The target was a surface antigen domain-containing protein from Hyphomicrobiales: MEEMVDRSIVTNSIAPAKPATPAEAPDQTSDRNMVRNAVSAADLHAAAEQPTAWANTDTGATGVITAIKEVRAGDVICRQFQTSRQRFDGVALYNGEACTKGQGEWTLTRFNEGS

The starting antibody Fv (heavy chain H: and light chain L:, each numbered sequentially) was: VH: QVQLQQSGADLVRPGASVKLSCTASGFTFDINQTHWVKQRPEQGLEWIGRIDEDLGITKYAPKFQDKATLTADTSSNTAYLQLSSLTSEDTAVYYCGRNHNMESWGQGTTLTVSS VL: DIVMTQSQKLMSTSVGDRVSITCKASQIVLHQLAWYQQKPGQSPKPLIYLALLRFTGVPDRFTGSGSGTDFTLTINNVQSDDLADYFCLQILFSPRTFGAGTKLELK

This is the structural model for those sequences.
């Protein structure tokens, strides 16, 4: 976050996009886990044919994973993805990445609201 | 921020093939999808297909399955639409669009198939 | 294929008015719907994605609403520069399908 504070960024005239809302942090954590699990389990050929919907019954959020790409860095496999996340109060688009941490487990290394 | 430059207008005979291009610039992409769309005045806009360049996977609308071939050259950020066995029904403006929400469109390429 | 129906082919309006353009999907497409503007001789320009969100640079007088099957593009305070064709696109199911468009013109 602090590395994003570049003084060449238009200050004062553009509100920072901000906002992981603190009131929604537990729901966002739960939704992040749902998305990580969907991304790690995806069949890349099926996902490339059409977007994959997800739903989190614990939070009520839904979304559609609209793009997914796999890259390899040595023994680590990462999946970069884009997903919508819709809640009762709106919808947003997220860009993220999940990577293997060995032995078939995945961790979400990036999940940022974006344009 | 992404700009898409398409190849120039083309006049071809029935039965020939043509290869249209779409070059992307001015961006850094995590995930690269190029979509192709055909426009005729009386038929409106028709989605031809897409290519997921990083996965090497294509998807076509059934109507275009035997007409169109999508390829890409990632080193030049260029996607291609090849149309075969051209007829007068292929006379149209062809657009490329970038990524899932087609947030960038090329300027269009007019193809005229004339007997 | 999913049919996207824009029931109004032509709408007449005056500068300053509020106009609503509708799009209905033949089955549920969630929020996976976009709106585009096209002027004669130009490529389509992006307006709205995910049914609700404006693309960068789109004036806030353009708003999208709806989900599922019924979607609306609303133009508040219509300007002469807004006179164009408007069409929706569903992007959930393959093949992607466009509405036939709604032309907005001055009375």
């Amino acid at each position: 976050m602090e590395e994003m504070v570049d003084r060449s960024i238009v200050t004062n005239s553009i509100a920072p996009a901000k906002p992981a809302t603190p009131a929604e942090a537990p729901d966002q954590t739960s939704d992040r886990n749902m998305v990580r699990n969907a991304v790690s389990a995806a069949d890349l050929h099926a996902a490339a044919e059409q977007p994959t919907a997800w739903a989190n019954t614990d939070t009520g959020a839904t979304g559609v994973i609209t793009a997914i790409k796999e890259v390899r860095a040595g023994d680590v496999i990462c999946r970069q993805f884009q997903t919508s996340r819709q809640r009762f109060d709106g919808v947003a688009l997220y860009n993220g990445e999940a990577c293997t941490k060995g032995q078939g487990e995945w961790t979400l290394t990036r999940f940022n609201e974006g344009s | 921020q992404v700009q898409l430059q398409q190849s120039g207008a083309d006049l071809v005979r029935p039965g020939a093939s043509v290869k249209l291009s779409c070059t992307a610039s001015g961006f850094t992409f995590d995930i690269n999808q190029t979509h192709w769309v055909k426009q005729r005045p009386e038929q409106g806009l028709e989605w031809i297909g897409r290519i997921d360049e990083d996965l090497g996977i294509t998807k076509y609308a059934p109507k275009f399955q035997d007409k169109a071939t999508l390829t890409a050259d990632t080193s030049s950020n260029t996607a291609y639409l090849q149309l075969s066995s051209l007829t007068s029904e292929d006379t149209a403006v062809y657009y490329c669009g970038r990524n899932h929400n087609m947030e960038s469109w090329g300027q269009g390429t007019t193809l005229t198939v004339s007997s | 294929d999913i049919v996207m129906t824009q029931s109004q082919k032509l709408m007449s309006t005056s500068v300053g008015d509020r106009v609503s353009i509708t799009c209905k999907a033949s089955q549920i497409v969630l929020h996976q719907l976009a709106w585009y503007q096209q002027k004669p001789g130009q490529s389509p320009k992006p307006l709205i994605y995910l049914a609700l969100l404006r693309f960068t640079g789109v004036p806030d007088r353009f708003t999208g609403s709806g989900s599922g099957t019924d979607f609306t593009l609303t133009i508040n305070n219509v300007q002469s520069d807004d006179l164009a064709d408007y069409f929706c696109l569903q992007i959930l199911f393959s093949p992607r399908t466009f509405g036939a468009g709604t032309k907005l013109e001055l009375k």

All structures and binding effects were computed rather than measured.

## Variant 1: L:S94K

L:Ser94 in CDR-L3, which only grazed target Glu49, became lysine. When assessed, the binder was predicted to underperform the parent sequence, and the change was dropped. The variant could not be placed reliably on the target, so its contacts did not explain why a positive charge near a glutamate failed to help.

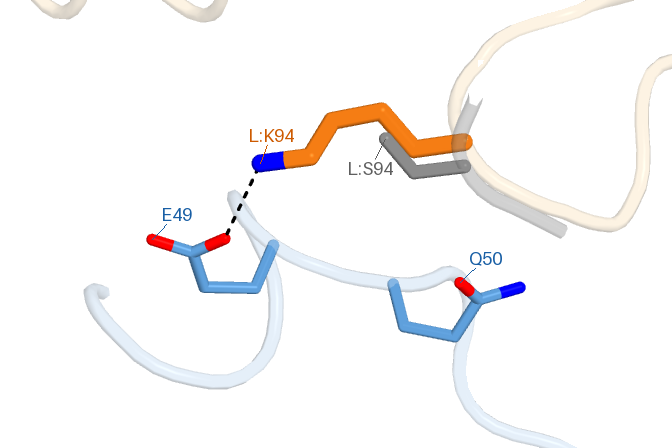
L:S94K near target Glu49 and Gln50, with the old side chain in gray, the new one in orange and target residues in blue. In every panel, a dashed line is a polar contact in that particular model; only those that persist from model to model count as bonds in the text.

## Variant 2: H:I57Y

H:Ile57 in CDR-H2, which lay against His45 and Ala48 on a target helix, became tyrosine. The variant was expected to bind more strongly than the parent sequence and replaced it. H:Tyr57 rested against Ala48 and Glu49 and hydrogen-bonded to Glu49, while L:His31 gained contact with target Gly63. The ring probably preserved nonpolar packing while its hydroxyl added a polar anchor.

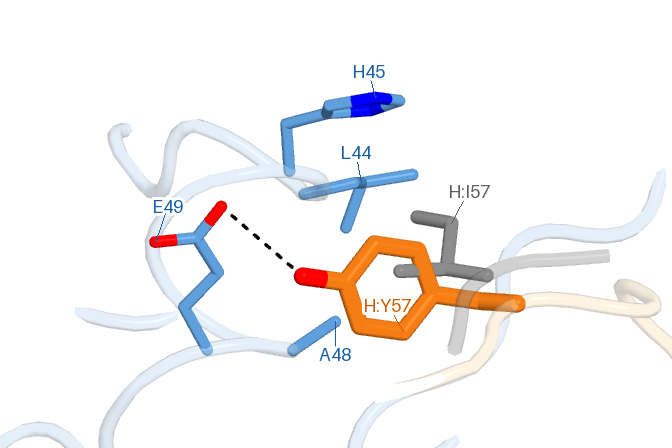
H:I57Y with target Leu44, His45, Ala48 and Glu49.

## Variant 3: L:L53N

Framework residue L:Leu53, which touched Val91 on a target strand, became asparagine. In the model, this appeared to leave the binder far worse at binding, and leucine stayed. No dependable binding mode emerged. A polar amide was probably a poor partner for the hydrocarbon side chain of valine.

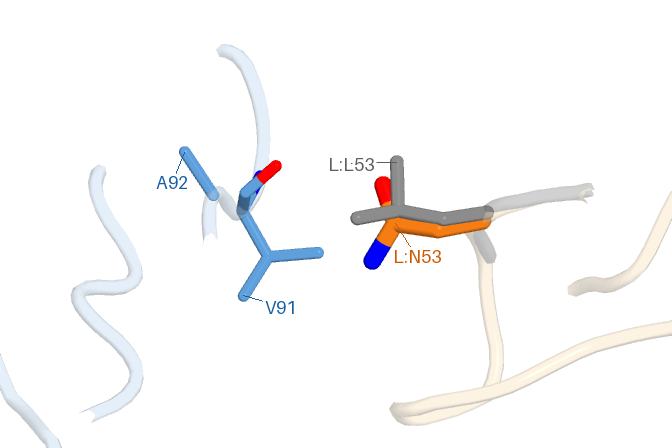
L:L53N overlaid on the parent's pose, with target Val91 and Ala92.

## Variant 4: L:Q32D

Aspartate replaced L:Gln32 in CDR-L1, which contacted target Val64 and hydrogen-bonded to target Ser84. The predicted interaction was greatly weakened, and the change was discarded. The variant's placement was uncertain. Aspartate may have been too short to reach these partners, leaving its charge poorly accommodated.

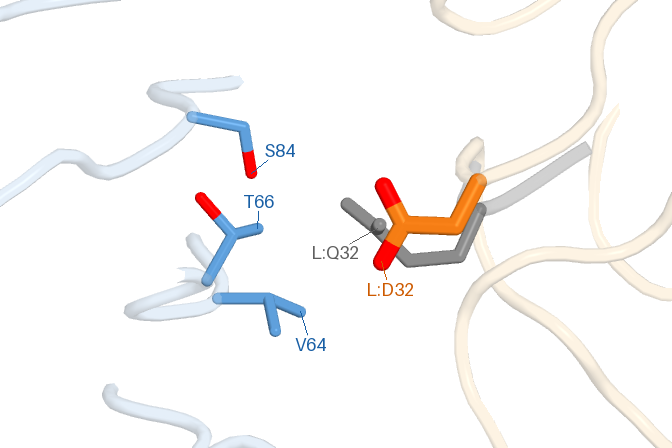
L:Q32D with target Val64, Thr66 and Ser84.

## Variant 5: L:L53E

Glutamate replaced L:Leu53, the framework neighbor of target Val91. According to the structural model, this sharply decreased binding, so the parent sequence stood. The new contacts could not be established. Burying a carboxylate against valine would likely cost hydration without offering a compensating bond.

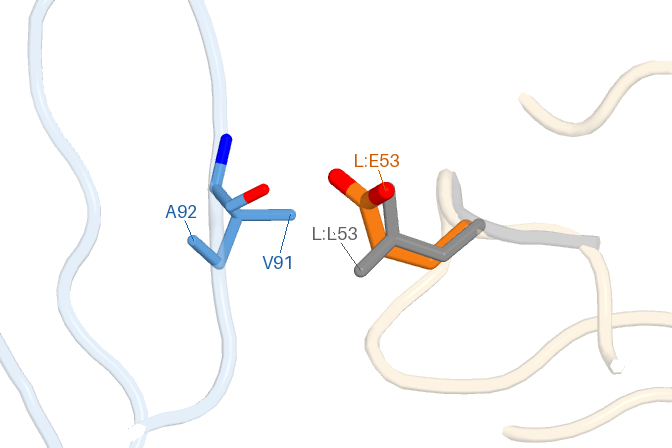
L:L53E overlaid on the parent's pose, with target Val91 and Ala92.

## Variant 6: L:L50T

L:Leu50 in CDR-L2, nestled against target Ser84, Val91 and Leu93, became threonine. Set against the parent sequence, the variant's predicted binding was far inferior, and it was dropped. No trustworthy complex was obtained. The shorter, more polar threonine probably could not cover this largely hydrophobic strand surface.

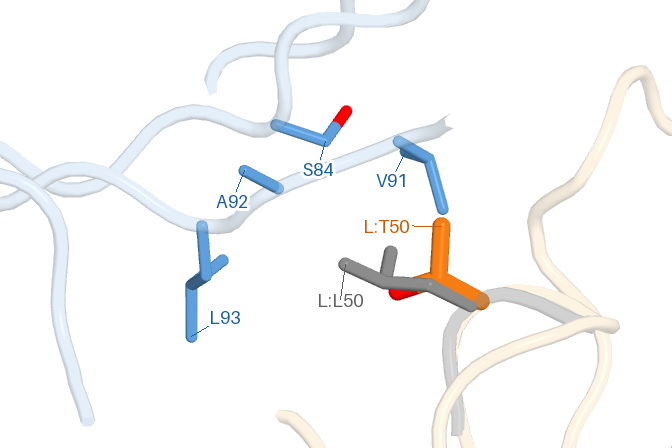
L:L50T overlaid on the parent's pose, with target Ser84, Val91, Ala92 and Leu93.

## Variant 7: L:S94G

Glycine replaced L:Ser94, which had marginal contact with target Glu49. On assessment, the modelled binder performed much like the parent sequence, and serine was retained. L:Gly94 merely brushed target Gln50, suggesting that the serine side chain contributed little at this edge of the interface.

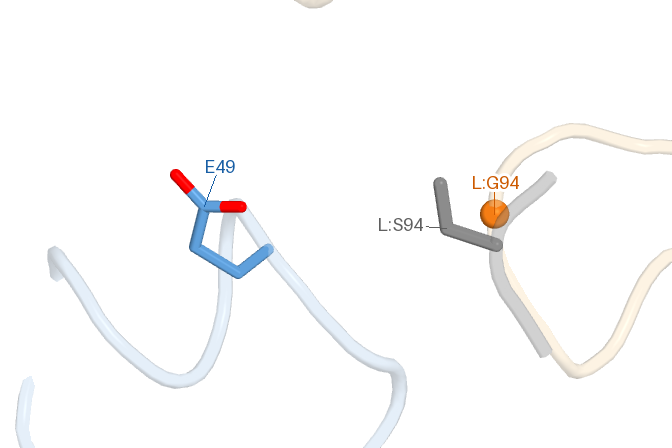
L:S94G with target Glu49.

## Variant 8: H:L55T

H:Leu55 in CDR-H2, which just reached target Ile68, became threonine. The variant was expected to bind much more strongly and became the parent sequence. H:Thr55 had no consistent target contact, and L:Leu92 lost its contact with target Val64, so the contacts did not explain the gain. A smaller, polar residue may have suited the loop better.

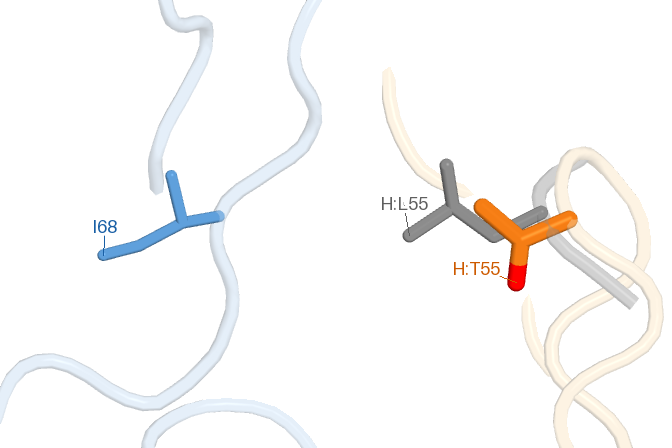
H:L55T with target Ile68.

## Variant 9: L:Q32E

Glutamate replaced L:Gln32, which by now touched target Val64 without its earlier hydrogen bond to Ser84. In the model, binding appeared no better or worse, and glutamine stayed. L:Glu32 still met Val64, and L:Leu92 regained its contact there. Glutamate has glutamine's length and aspartate's charge, so reach probably mattered more than neutrality, although the two acids were tried in different parent sequences.

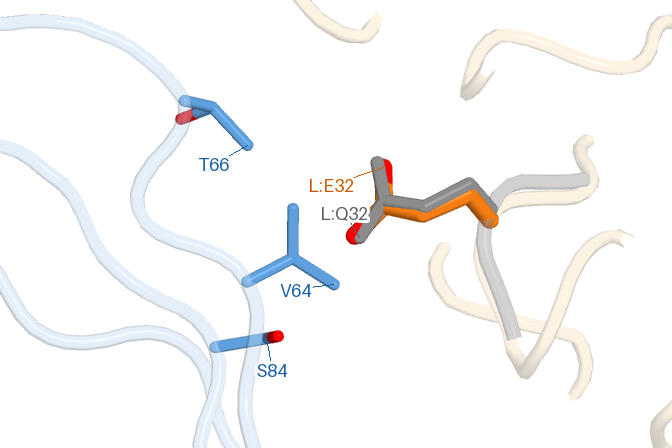
L:Q32E with target Val64, Thr66 and Ser84.

## Variant 10: L:L53N

L:Leu53, still against target Val91, was changed to asparagine in the parent sequence carrying H:L55T. The computed interaction was severely weakened, and the change was rejected. Again no reliable placement emerged. The heavy-chain improvement apparently could not make up for losing this hydrophobic contact.

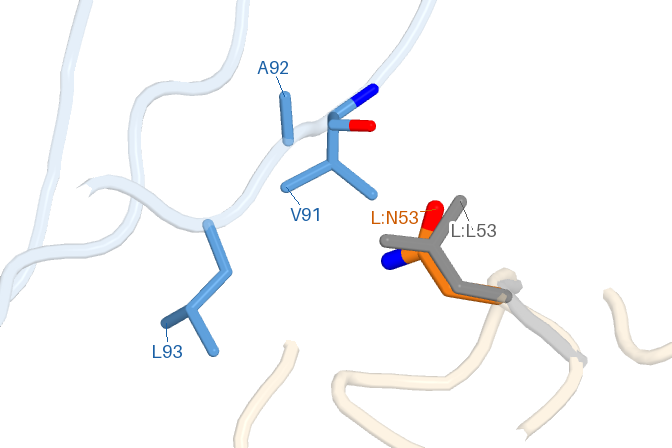
L:L53N overlaid on the parent's pose, with target Val91, Ala92 and Leu93.

## Variant 11: L:L53A

Alanine replaced L:Leu53 beside target Val91. According to the model, binding decreased greatly, and leucine was kept. The bound arrangement was unresolved. Together with the asparagine and glutamate results, this suggested that the position needed bulk as well as nonpolar character.

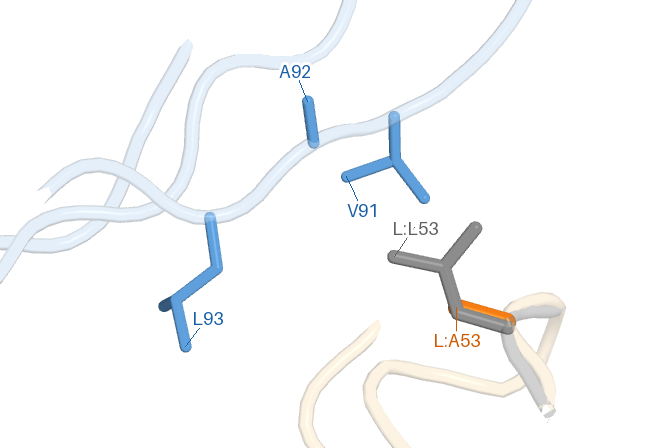
L:L53A overlaid on the parent's pose, with target Val91, Ala92 and Leu93.

## Variant 12: H:D30H

Histidine replaced H:Asp30 in CDR-H1, which made a backbone hydrogen bond to target Lys69, touched Gln80 and formed a salt bridge with Arg110. Compared with the parent sequence, predicted binding was inferior, and aspartate stayed. H:His30 kept the Lys69 and Gln80 interactions but lost the salt bridge, and H:Ile31 lost contact with target Ile68. The missing negative charge opposite arginine was the likely cause.

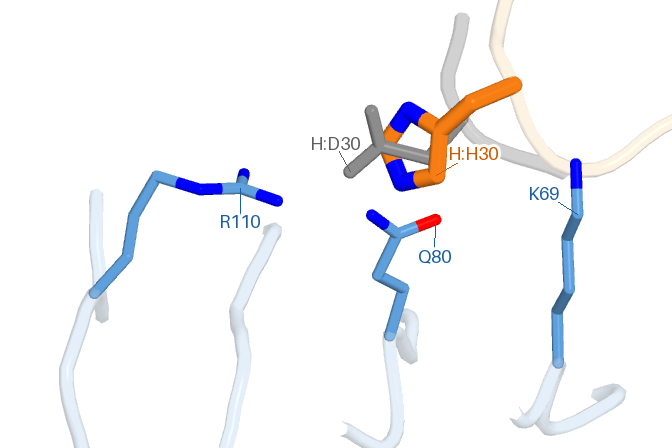
H:D30H with target Lys69, Gln80 and Arg110.

## Variant 13: L:L50N

L:Leu50, in contact with target Ser84, Val91 and Leu93, became asparagine. When assessed, the binder was predicted to fall far short of the parent sequence and was set aside. Its position on the target was unclear. As with threonine, a smaller polar group probably left the valine and leucine without a suitable partner.

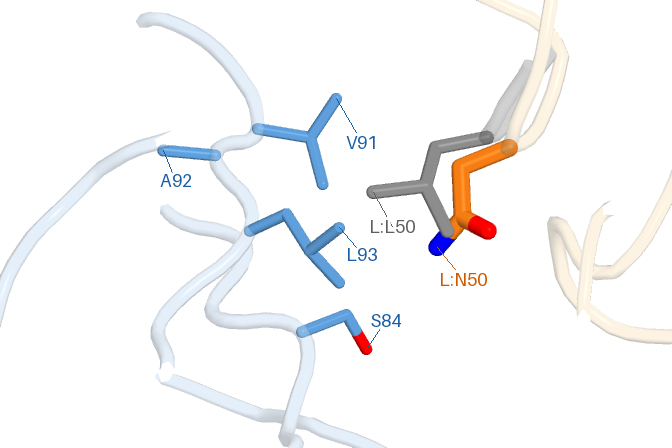
L:L50N overlaid on the parent's pose, with target Ser84, Val91, Ala92 and Leu93.

## Variant 14: H:F29S

H:Phe29 in CDR-H1, which skimmed the target's terminal Ser115, became serine. The variant was expected to show stronger binding and was adopted as the parent sequence. H:Ser29 made no lasting target contact, so no new interaction explained the result. Removing the ring may have helped the loop present neighboring H:Asp30 and H:Ile31.

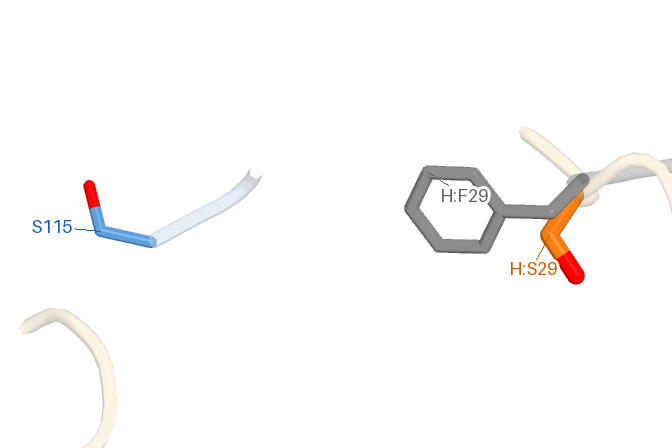
H:F29S with target Ser115.

## Variant 15: H:H100Y

H:His100 in CDR-H3, which leaned on target Thr66, became tyrosine. In the model, this left binding about the same, and histidine was retained. H:Tyr100 reached target Pro51 as well as Thr66. The larger ring apparently fitted, but its extra contact brought no clear benefit.

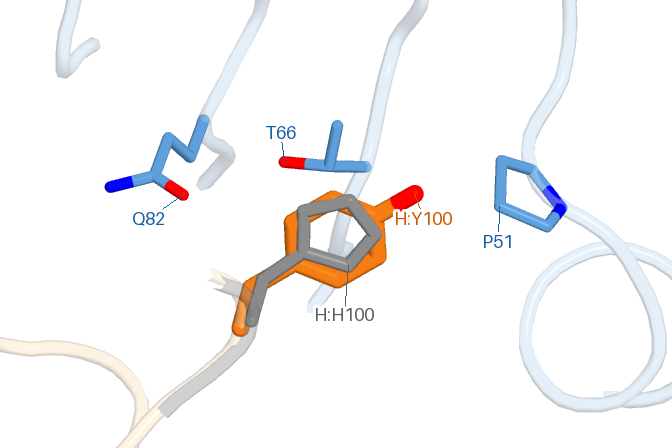
H:H100Y with target Pro51, Thr66 and Gln82.

## Variant 16: H:Y57G

Glycine replaced H:Tyr57, which lay against target Ala48 and Glu49 and hydrogen-bonded to the latter. The predicted interaction was greatly weakened, and tyrosine stayed. No convincing bound arrangement was found. Glycine presumably removed the helix packing that both isoleucine and tyrosine had supplied, and may also have loosened CDR-H2.

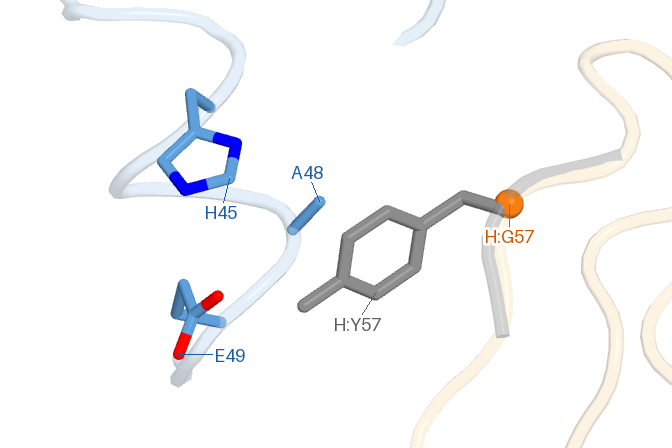
H:Y57G overlaid on the parent's pose, with target His45, Ala48 and Glu49.

## Final design

The best design carried H:F29S + H:L55T + H:I57Y and was predicted to bind far better than the starting Fv, with a confidently modelled interface.

Final sequence: VH: QVQLQQSGADLVRPGASVKLSCTASGFTSDINQTHWVKQRPEQGLEWIGRIDEDTGYTKYAPKFQDKATLTADTSSNTAYLQLSSLTSEDTAVYYCGRNHNMESWGQGTTLTVSS VL: DIVMTQSQKLMSTSVGDRVSITCKASQIVLHQLAWYQQKPGQSPKPLIYLALLRFTGVPDRFTGSGSGTDFTLTINNVQSDDLADYFCLQILFSPRTFGAGTKLELK

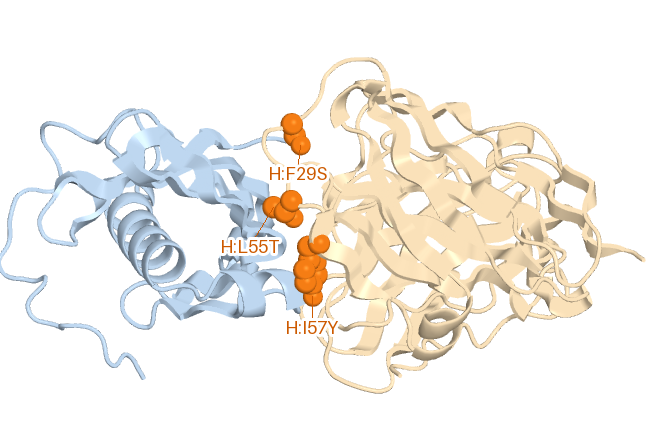
The whole final complex, with the target in pale blue, the binder in pale orange and side chains that differ from the start as orange spheres.

## What the target wanted

The predictions favored bulky hydrophobic side chains over target Val91 and Leu93. L:Leu50 and L:Leu53, flanked by L:Tyr49 and L:Leu52, tolerated none of the smaller or polar replacements tried. Beside target Val64, L:Gln32 seemed to need its length, accepting glutamate but not aspartate.

On the heavy chain, the predictions favored H:Tyr57, an aromatic hydrogen-bond donor, against the target helix at Ala48 and Glu49, and acidic H:Asp30 opposite target Arg110. The final model also had salt bridges from H:Asp54 to target Lys69 and from H:Lys59 to Glu49, along with packing by H:Ile31 and hydrogen bonds from L:His31, though these positions were never varied.

At the margins, the predictions favored small polar residues, H:Ser29 and H:Thr55, over large hydrophobic ones that scarcely reached the target. They argued against lysine in place of L:Ser94, removing the charge of H:Asp30, and above all giving up the side chains that covered the target's helix and hydrophobic strand.